Substitutions in a minibinder against a CopG domain protein

The target is a bacterial ribbon-helix-helix protein, CopG domain-containing.

Target sequence: MARVQPVLTETEAALVDQMAQLTRTKRTDVVKNAIAVYHWFVRQAITGSRVVARKPTGEEVTLETPELAALEGQGHRLSPEELGLLTRRLARVKDPAEAAVLRERLTRGFYGI

Starting binder sequence: NEEEKEELRVIAILLLVLVEDALEAIDEEDEENKKEVRGDLFEITLDEISERQGGFSSDERRIIRDIFEELAEEQ

Here is the predicted structure of the unmutated complex.
Amino acid sequence: MARVQPVLTETEAALVDQMAQLTRTKRTDVVKNAIAVYHWFVRQAITGSRVVARKPTGEEVTLETPELAALEGQGHRLSPEELGLLTRRLARVKDPAEAAVLRERLTRGFYGI
Amino acid sequence: NEEEKEELRVIAILLLVLVEDALEAIDEEDEENKKEVRGDLFEITLDEISERQGGFSSDERRIIRDIFEELAEEQ
Repeated sequence: MARVQPVLTETEAALVDQMAQLTRTKRTDVVKNAIAVYHWFVRQAITGSRVVARKPTGEEVTLETPELAALEGQGHRLSPEELGLLTRRLARVKDPAEAAVLRERLTRGFYGI
Repeated sequence: NEEEKEELRVIAILLLVLVEDALEAIDEEDEENKKEVRGDLFEITLDEISERQGGFSSDERRIIRDIFEELAEEQ
């Protein structure tokens, strides 16, 4: 079990409290749900999808942050086949420098970064 | 069969790469905590791989875990 203790600004802490109050849940539930939502959001960006909120009027609004824009501009995930190919190559490589390059390619390719 | 075992071994190697990279970034100093974090990272990462590749049975997950632990000990 991992322990994570982020330092929140006063504004961020107030937002957590407000969300807990609005949703009738605990602060810890808000944090856990925020992690799940952010994880889902990041996965959309990596796979080339764009998340929009559609207002009742039909207008669509996008959430854009510098972090998400950077992911969209850099990331392209490797396919399972490409990951398998690189992993098989890593298993055969003997040169430590080449192994390090392959490990970085696998990591960046898996996450799309 | 041997082809299926090789495929699971490839997945275990990929897991080792991803888990070790994440563990290095976390910078945990306590060895007991590090073992717990490694286990958690393994399960989270295996779940993500499973989702992308069509899912693994309980037996397949056990085989992947066994291979992963063997590979980690060789380092």

All structures and binding outcomes here are computed estimates, and none has been measured.

Mutant 1. L14S replaces a leucine in the binder's first helix that rests against target Leu106. Probably, L14S leaves the binder holding the target far less tightly, as modelled, so the starting sequence remains the working design. The mutant has no reliable bound pose. Serine is small and polar, and the likely cost is the loss of hydrophobic packing between the two leucines.

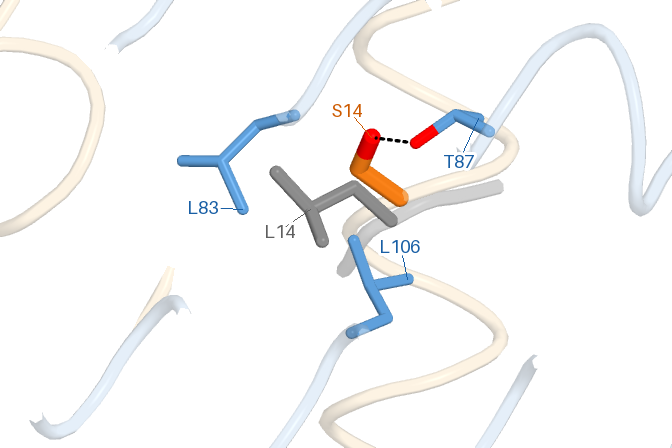
L14S, with the old side chain in gray, the new one in orange, and target Leu83, Thr87 and Leu106 in blue. In every panel, a dashed line is a polar contact in that particular model; the discussion ignores those that don't recur across predictions.

Mutant 2. L14S+L18F+D40E repeats the serine opposite target Leu106, enlarges binder Leu18, which touches target Thr107 and Phe110, and lengthens binder Asp40, a second-helix residue without a regular partner. For the binder carrying all three, predicted association is strongly disfavored relative to the working design. No dependable complex emerges. L14S alone could account for this, and the other substitutions evidently do not rescue it.

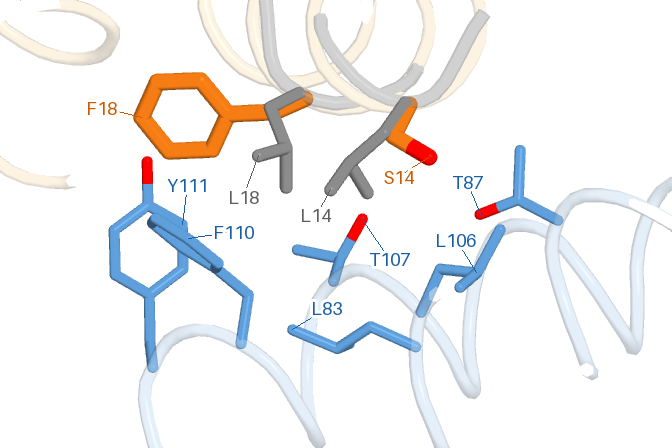
L18F and L14S laid onto the earlier pose, near target Leu106, Thr107, Phe110 and Tyr111.

Mutant 3. E36R reverses a charge in the binder's second helix, where Glu36 makes no lasting contact with the target. The prediction for E36R: a worse binder. Arg36 finds no partner either, so the contacts do not explain the loss.

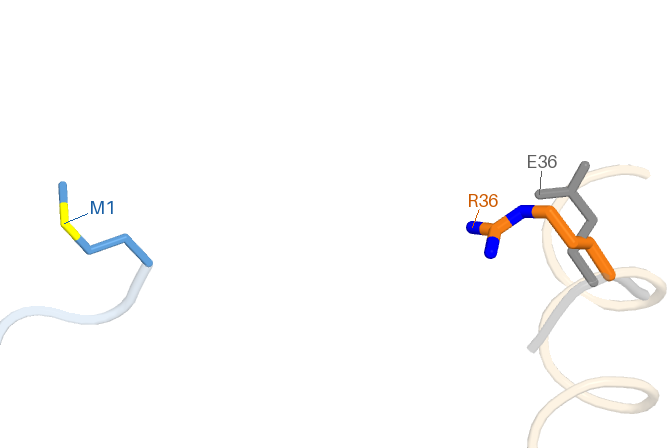
E36R, shown with target Met1.

Mutant 4. V17N+D21L+V37E alters binder Val17, which lies against target Arg103 and Leu106, and binder Asp21, one turn further along the first helix beside target Thr107. Binder Val37, in the second helix, has no consistent contact. The computed verdict on this combination: probable impairment, and a large one. The binder cannot be placed with confidence. A polar amide at the packed position 17 is a plausible cause, but the three effects cannot be separated.

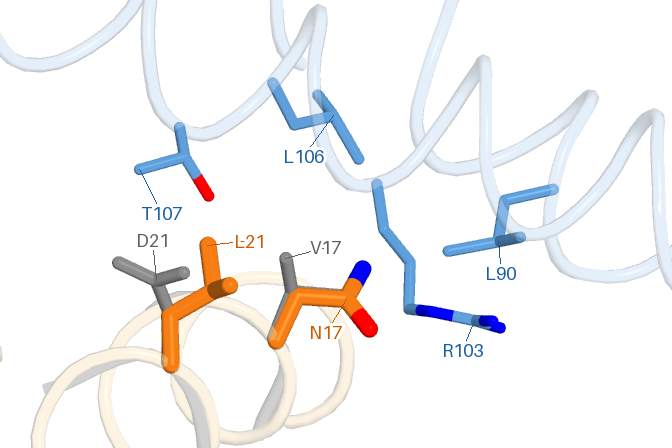
V17N and D21L laid onto the earlier pose, with target Leu90, Arg103, Leu106 and Thr107.

Mutant 5. L14Y puts an aromatic ring in place of the binder leucine that meets target Leu106. With L14Y introduced, predicted affinity falls sharply. The model settles on no convincing pose. Since both the smaller serine and the bulkier tyrosine fare badly, this site probably needs a nonpolar side chain close to leucine in size and shape.

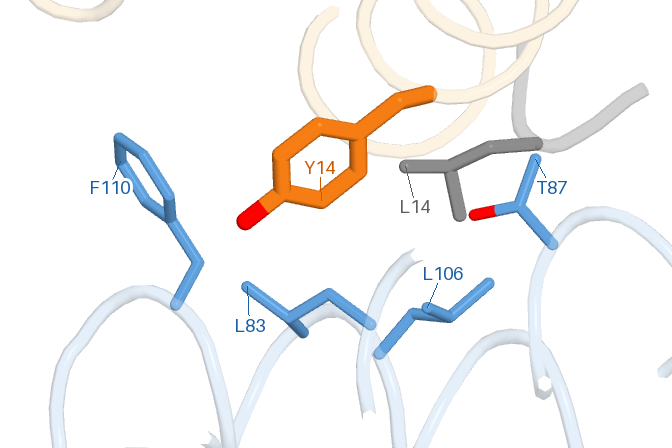
L14Y among target Leu83, Thr87, Leu106 and Phe110.

Mutant 6. L14M+V17Q+R52I changes binder Leu14 and Val17, which share target Leu106, with Val17 also reaching target Arg103. It also removes Arg52 of the binder's second helix, which leans on target Arg77 and Phe110 and hydrogen bonds to the Phe110 backbone. The expected effect on binding, judged against the working design, is a large reduction. No trustworthy pose remains. Glutamine brings polarity into a packed patch and the isoleucine side chain cannot hydrogen bond, but no single substitution can be blamed.

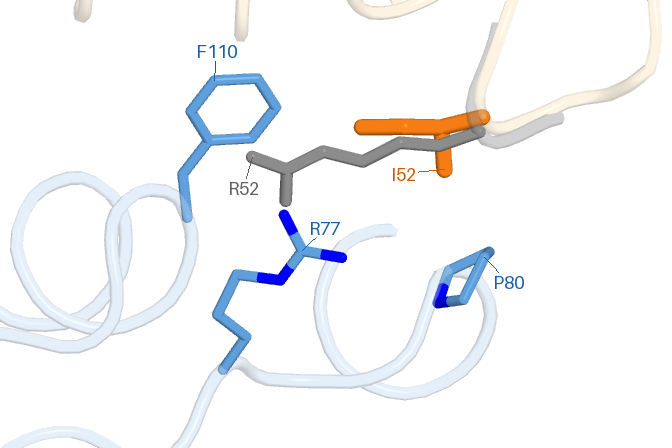
R52I laid onto the earlier pose, beside target Arg77, Pro80 and Phe110.

Mutant 7. E51L makes a second-helix position of the binder hydrophobic, where Glu51 has no stable target contact. The model suggests that E51L leaves the binder holding the target about as tightly, and the substitution is not kept. Leu51 also stays out of the interface, so its nonpolar surface presumably has nothing on the target to cover.

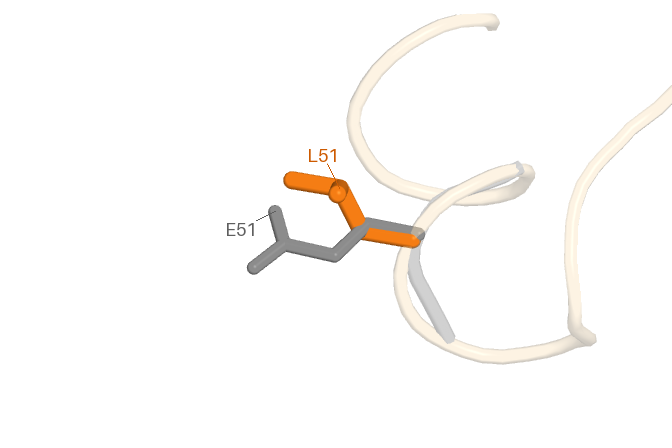
E51L, with the old binder laid onto the new pose and no target residue close enough to draw.

Mutant 8. L8A trims Leu8, which sits in the binder's first helix without steadily touching the target. For the binder carrying L8A, computed association is favored over the working design, and this mutant takes its place. Ala8 has no regular contact either, so the interface offers no direct explanation. Alanine suits helices and may remove needless hydrophobic surface, though that is conjecture.

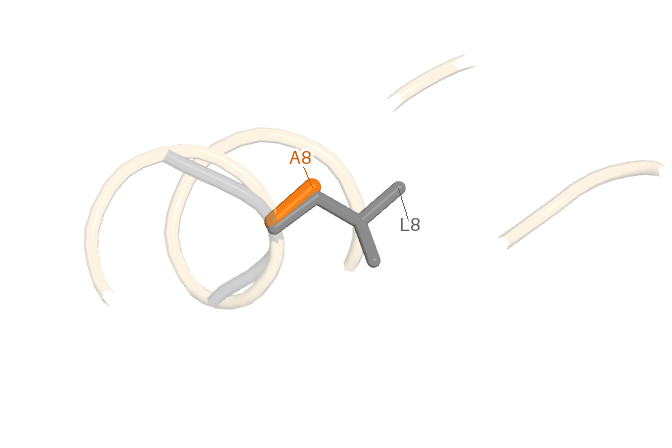
L8A, with no target residue near enough to be shown.

Mutant 9. V10Q+L18R+E48I, built on the design with Ala8, changes three interface residues of the binder. Val10 in the first helix touches target Thr87 and Arg88, while Leu18 and second-helix Glu48 both meet target Phe110. The prediction for this trio: a much worse binder. Its placement on the target is unresolved. Polar or charged groups at two nonpolar packing positions could be responsible, although none of the substitutions is tested alone.

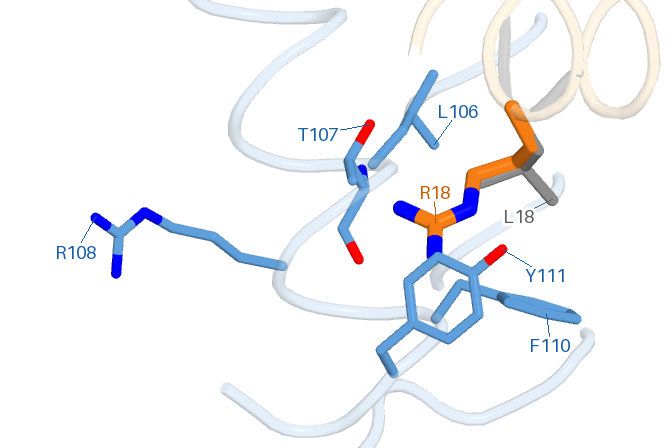
L18R laid onto the earlier pose, with target Leu106, Thr107, Arg108, Phe110 and Tyr111.

Mutant 10. V10H exchanges the compact binder valine beside target Thr87 and Arg88 for a polar ring. V10H on the modelled target: probable severe impairment. His10 still lies against Arg88 and adds a hydrogen bond to it, but no longer touches Thr87. Snug packing across both target residues appears to be worth more than the new bond.

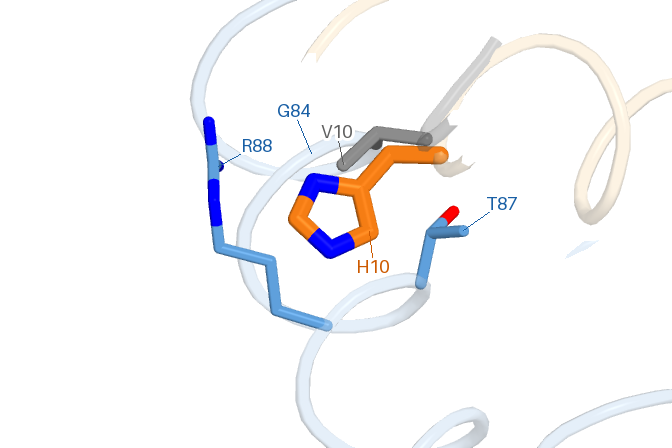
V10H beside target Gly84, Thr87 and Arg88.

Mutant 11. R52E reverses the charge of binder Arg52, which sits against the similarly positive target Arg77 and engages target Phe110 through packing and a backbone hydrogen bond. With R52E introduced, computed affinity falls steeply. Glu52 forms a salt bridge with Arg77, but both interactions with Phe110 disappear, and binder Glu48 loses its hold on that residue too. A carboxylate cannot donate a hydrogen bond to a backbone carbonyl, and the ties to Phe110 seem to matter more than complementing the nearby charge.

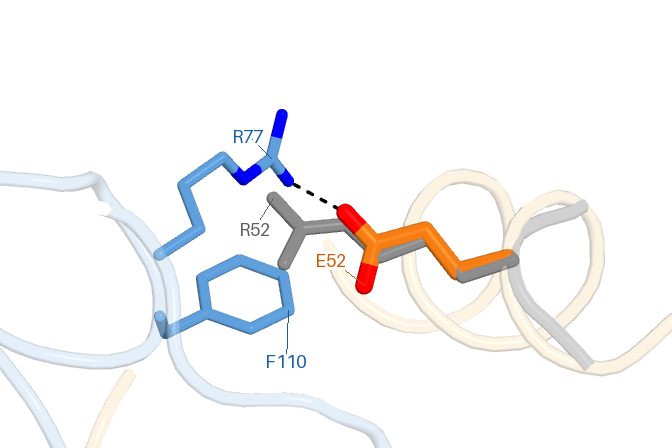
R52E with target Arg77 and Phe110.

Mutant 12. E48H replaces the binder glutamate that lies along target Phe110. The predicted effect on binding, judged against the working design, is a large reduction. His48 leaves Phe110 for the target's N-terminal region, hydrogen bonding to Glu10 and Asp17 and touching Ala13 and Ala14 there. This suggests a different arrangement of the complex, whose new contacts do not make up for what is disturbed.

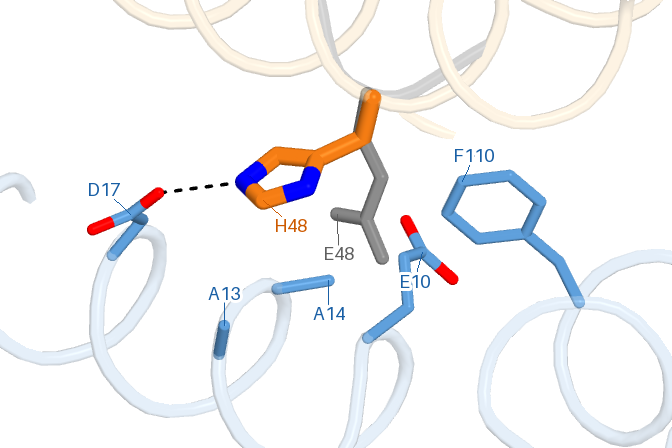
E48H, with the old binder laid onto the new pose, and target Glu10, Ala13, Ala14, Asp17 and Phe110.

Mutant 13. E32A+I49A+Q53F lies entirely in the binder's second helix, where Glu32 has no regular partner, Ile49 touches target Phe110 and Gln53 touches target Pro80. Probably, the combination leaves the binder gripping the target more tightly, as modelled, and it becomes the working design. Ala49 still meets Phe110, Phe53 covers both Pro80 and target Leu83, and binder Arg52 gains a hydrogen bond to the backbone of target Leu78. An aromatic ring suits this nonpolar patch, and the smaller alanine may let the helix settle closer, but the credit belongs to the set.

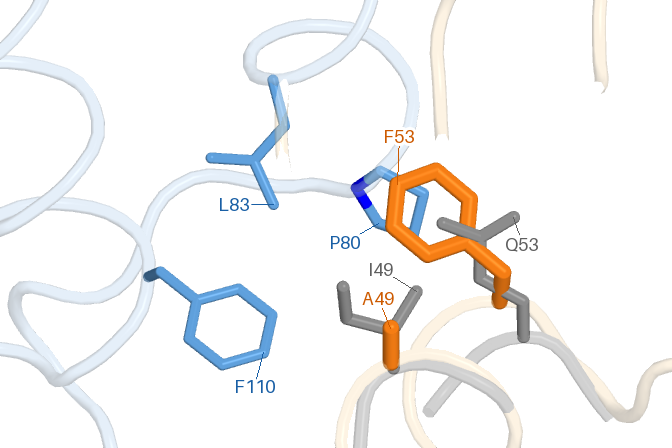
Q53F and I49A, with the old binder laid onto the new pose, near target Pro80, Leu83 and Phe110.

Mutant 14. R52Q neutralizes binder Arg52, which now rests against target Arg77 and hydrogen bonds to the target backbone at Leu78, Gly109 and Phe110. For the binder carrying R52Q, predicted association is on par with the working design, which keeps its arginine. Gln52 touches Phe110 and retains the bond to its backbone, while binder Val10 picks up target Gly84. Glutamine resembles glutamate in size but can donate hydrogen bonds, so the contrast with R52E, though made in an earlier background, suggests that a donor matters here more than a positive charge.

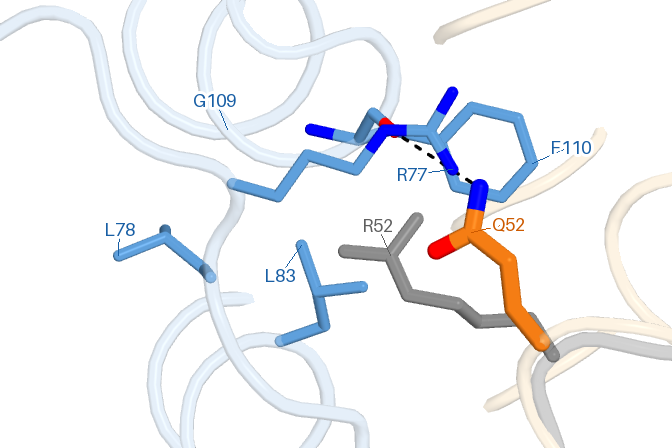
R52Q among target Arg77, Leu78, Leu83, Gly109 and Phe110.

Mutant 15. D21H changes binder Asp21, which only grazes target Thr107 in the working design. The prediction for D21H: no real change in binding, so Asp21 stays. His21 makes fuller contact with Thr107, while binder Arg52 stops packing against target Arg77. The two changes may offset each other, or this edge of the interface may simply contribute little.

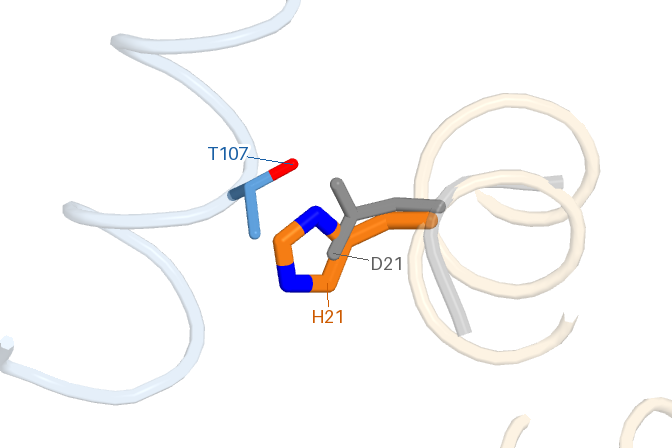
D21H beside target Thr107.

Mutant 16. E48S shortens binder Glu48, still a neighbor of target Phe110. E48S on the modelled target: a probable wash, and it is not carried forward. Ser48 keeps the Phe110 contact. Elsewhere, binder Ile26 meets target Leu22, binder Glu28 forms a salt bridge with target Arg24, and binder Ile44 touches target Asp17, all without net benefit. Taken with E48H, this suggests that staying against Phe110 counts for more than the negative charge.

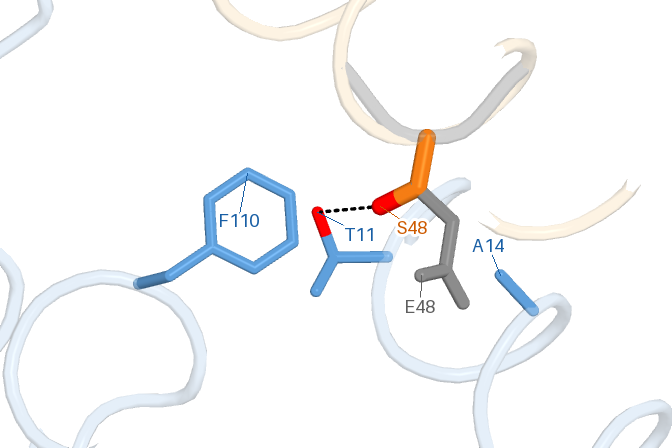
E48S, with the old binder laid onto the new pose, and target Thr11, Ala14 and Phe110.

Mutant 17. D21H+E24R+N33A again replaces the binder aspartate that brushes target Thr107, along with binder Glu24 in the first helix and Asn33 in the second, neither of which has a lasting contact. With these introduced, predicted affinity holds steady, and the working design is unchanged. The pose shifts and His21 rests on Thr107, but Arg24 and Ala33 find no stable partners, which may be why they add nothing evident.

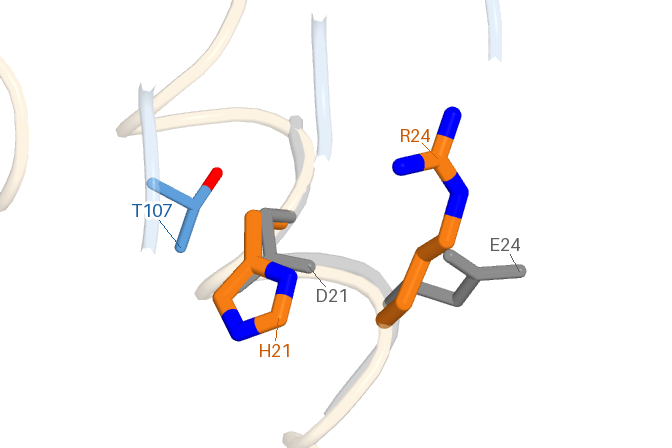
D21H and E24R, shown with target Thr107.

The best design overall is mutant 13, which carries L8A+E32A+I49A+Q53F. It is predicted to bind far better than the starting design, and its interface is modelled with confidence.

Final binder sequence: NEEEKEEARVIAILLLVLVEDALEAIDEEDEANKKEVRGDLFEITLDEASERFGGFSSDERRIIRDIFEELAEEQ

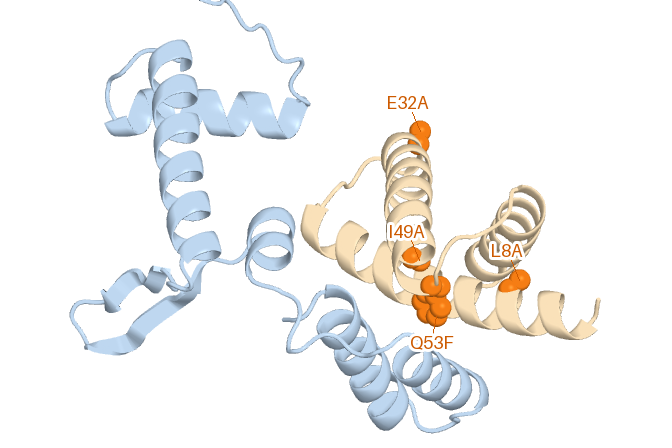
The whole final complex, with the target in pale blue, the binder in pale orange and the side chains that differ from the start as orange spheres.

The predictions favor a binder whose first helix presents a stripe of aliphatic side chains. Val10 and Ile13 meet target Thr87, with Val10 also on target Arg88. Leu14 and Val17 share target Leu106, with Val17 also on target Arg103, and Leu18 reaches target Thr107, Phe110 and Tyr111. The case for keeping Val10 and Leu14 rests on single substitutions, that for Val17 and Leu18 only on combinations, and Ile13 is untested.

In the binder's second helix, the predictions favor staying close to target Phe110. Position 48 accepts glutamate or serine, and position 52 appears to need a donor to the target backbone, either arginine or glutamine. A small Ala49 and an aromatic Phe53, the latter over target Pro80 and Leu83, are favored as a set with Ala32. Away from the interface, Ala8 helps and Arg36 hurts, for reasons the contacts do not reveal.

The predictions argue against serine or tyrosine at binder position 14, histidine at 10 or 48, and glutamate at 52. A new hydrogen bond or salt bridge is not expected to pay when it comes at the cost of packing against target Thr87 or Phe110.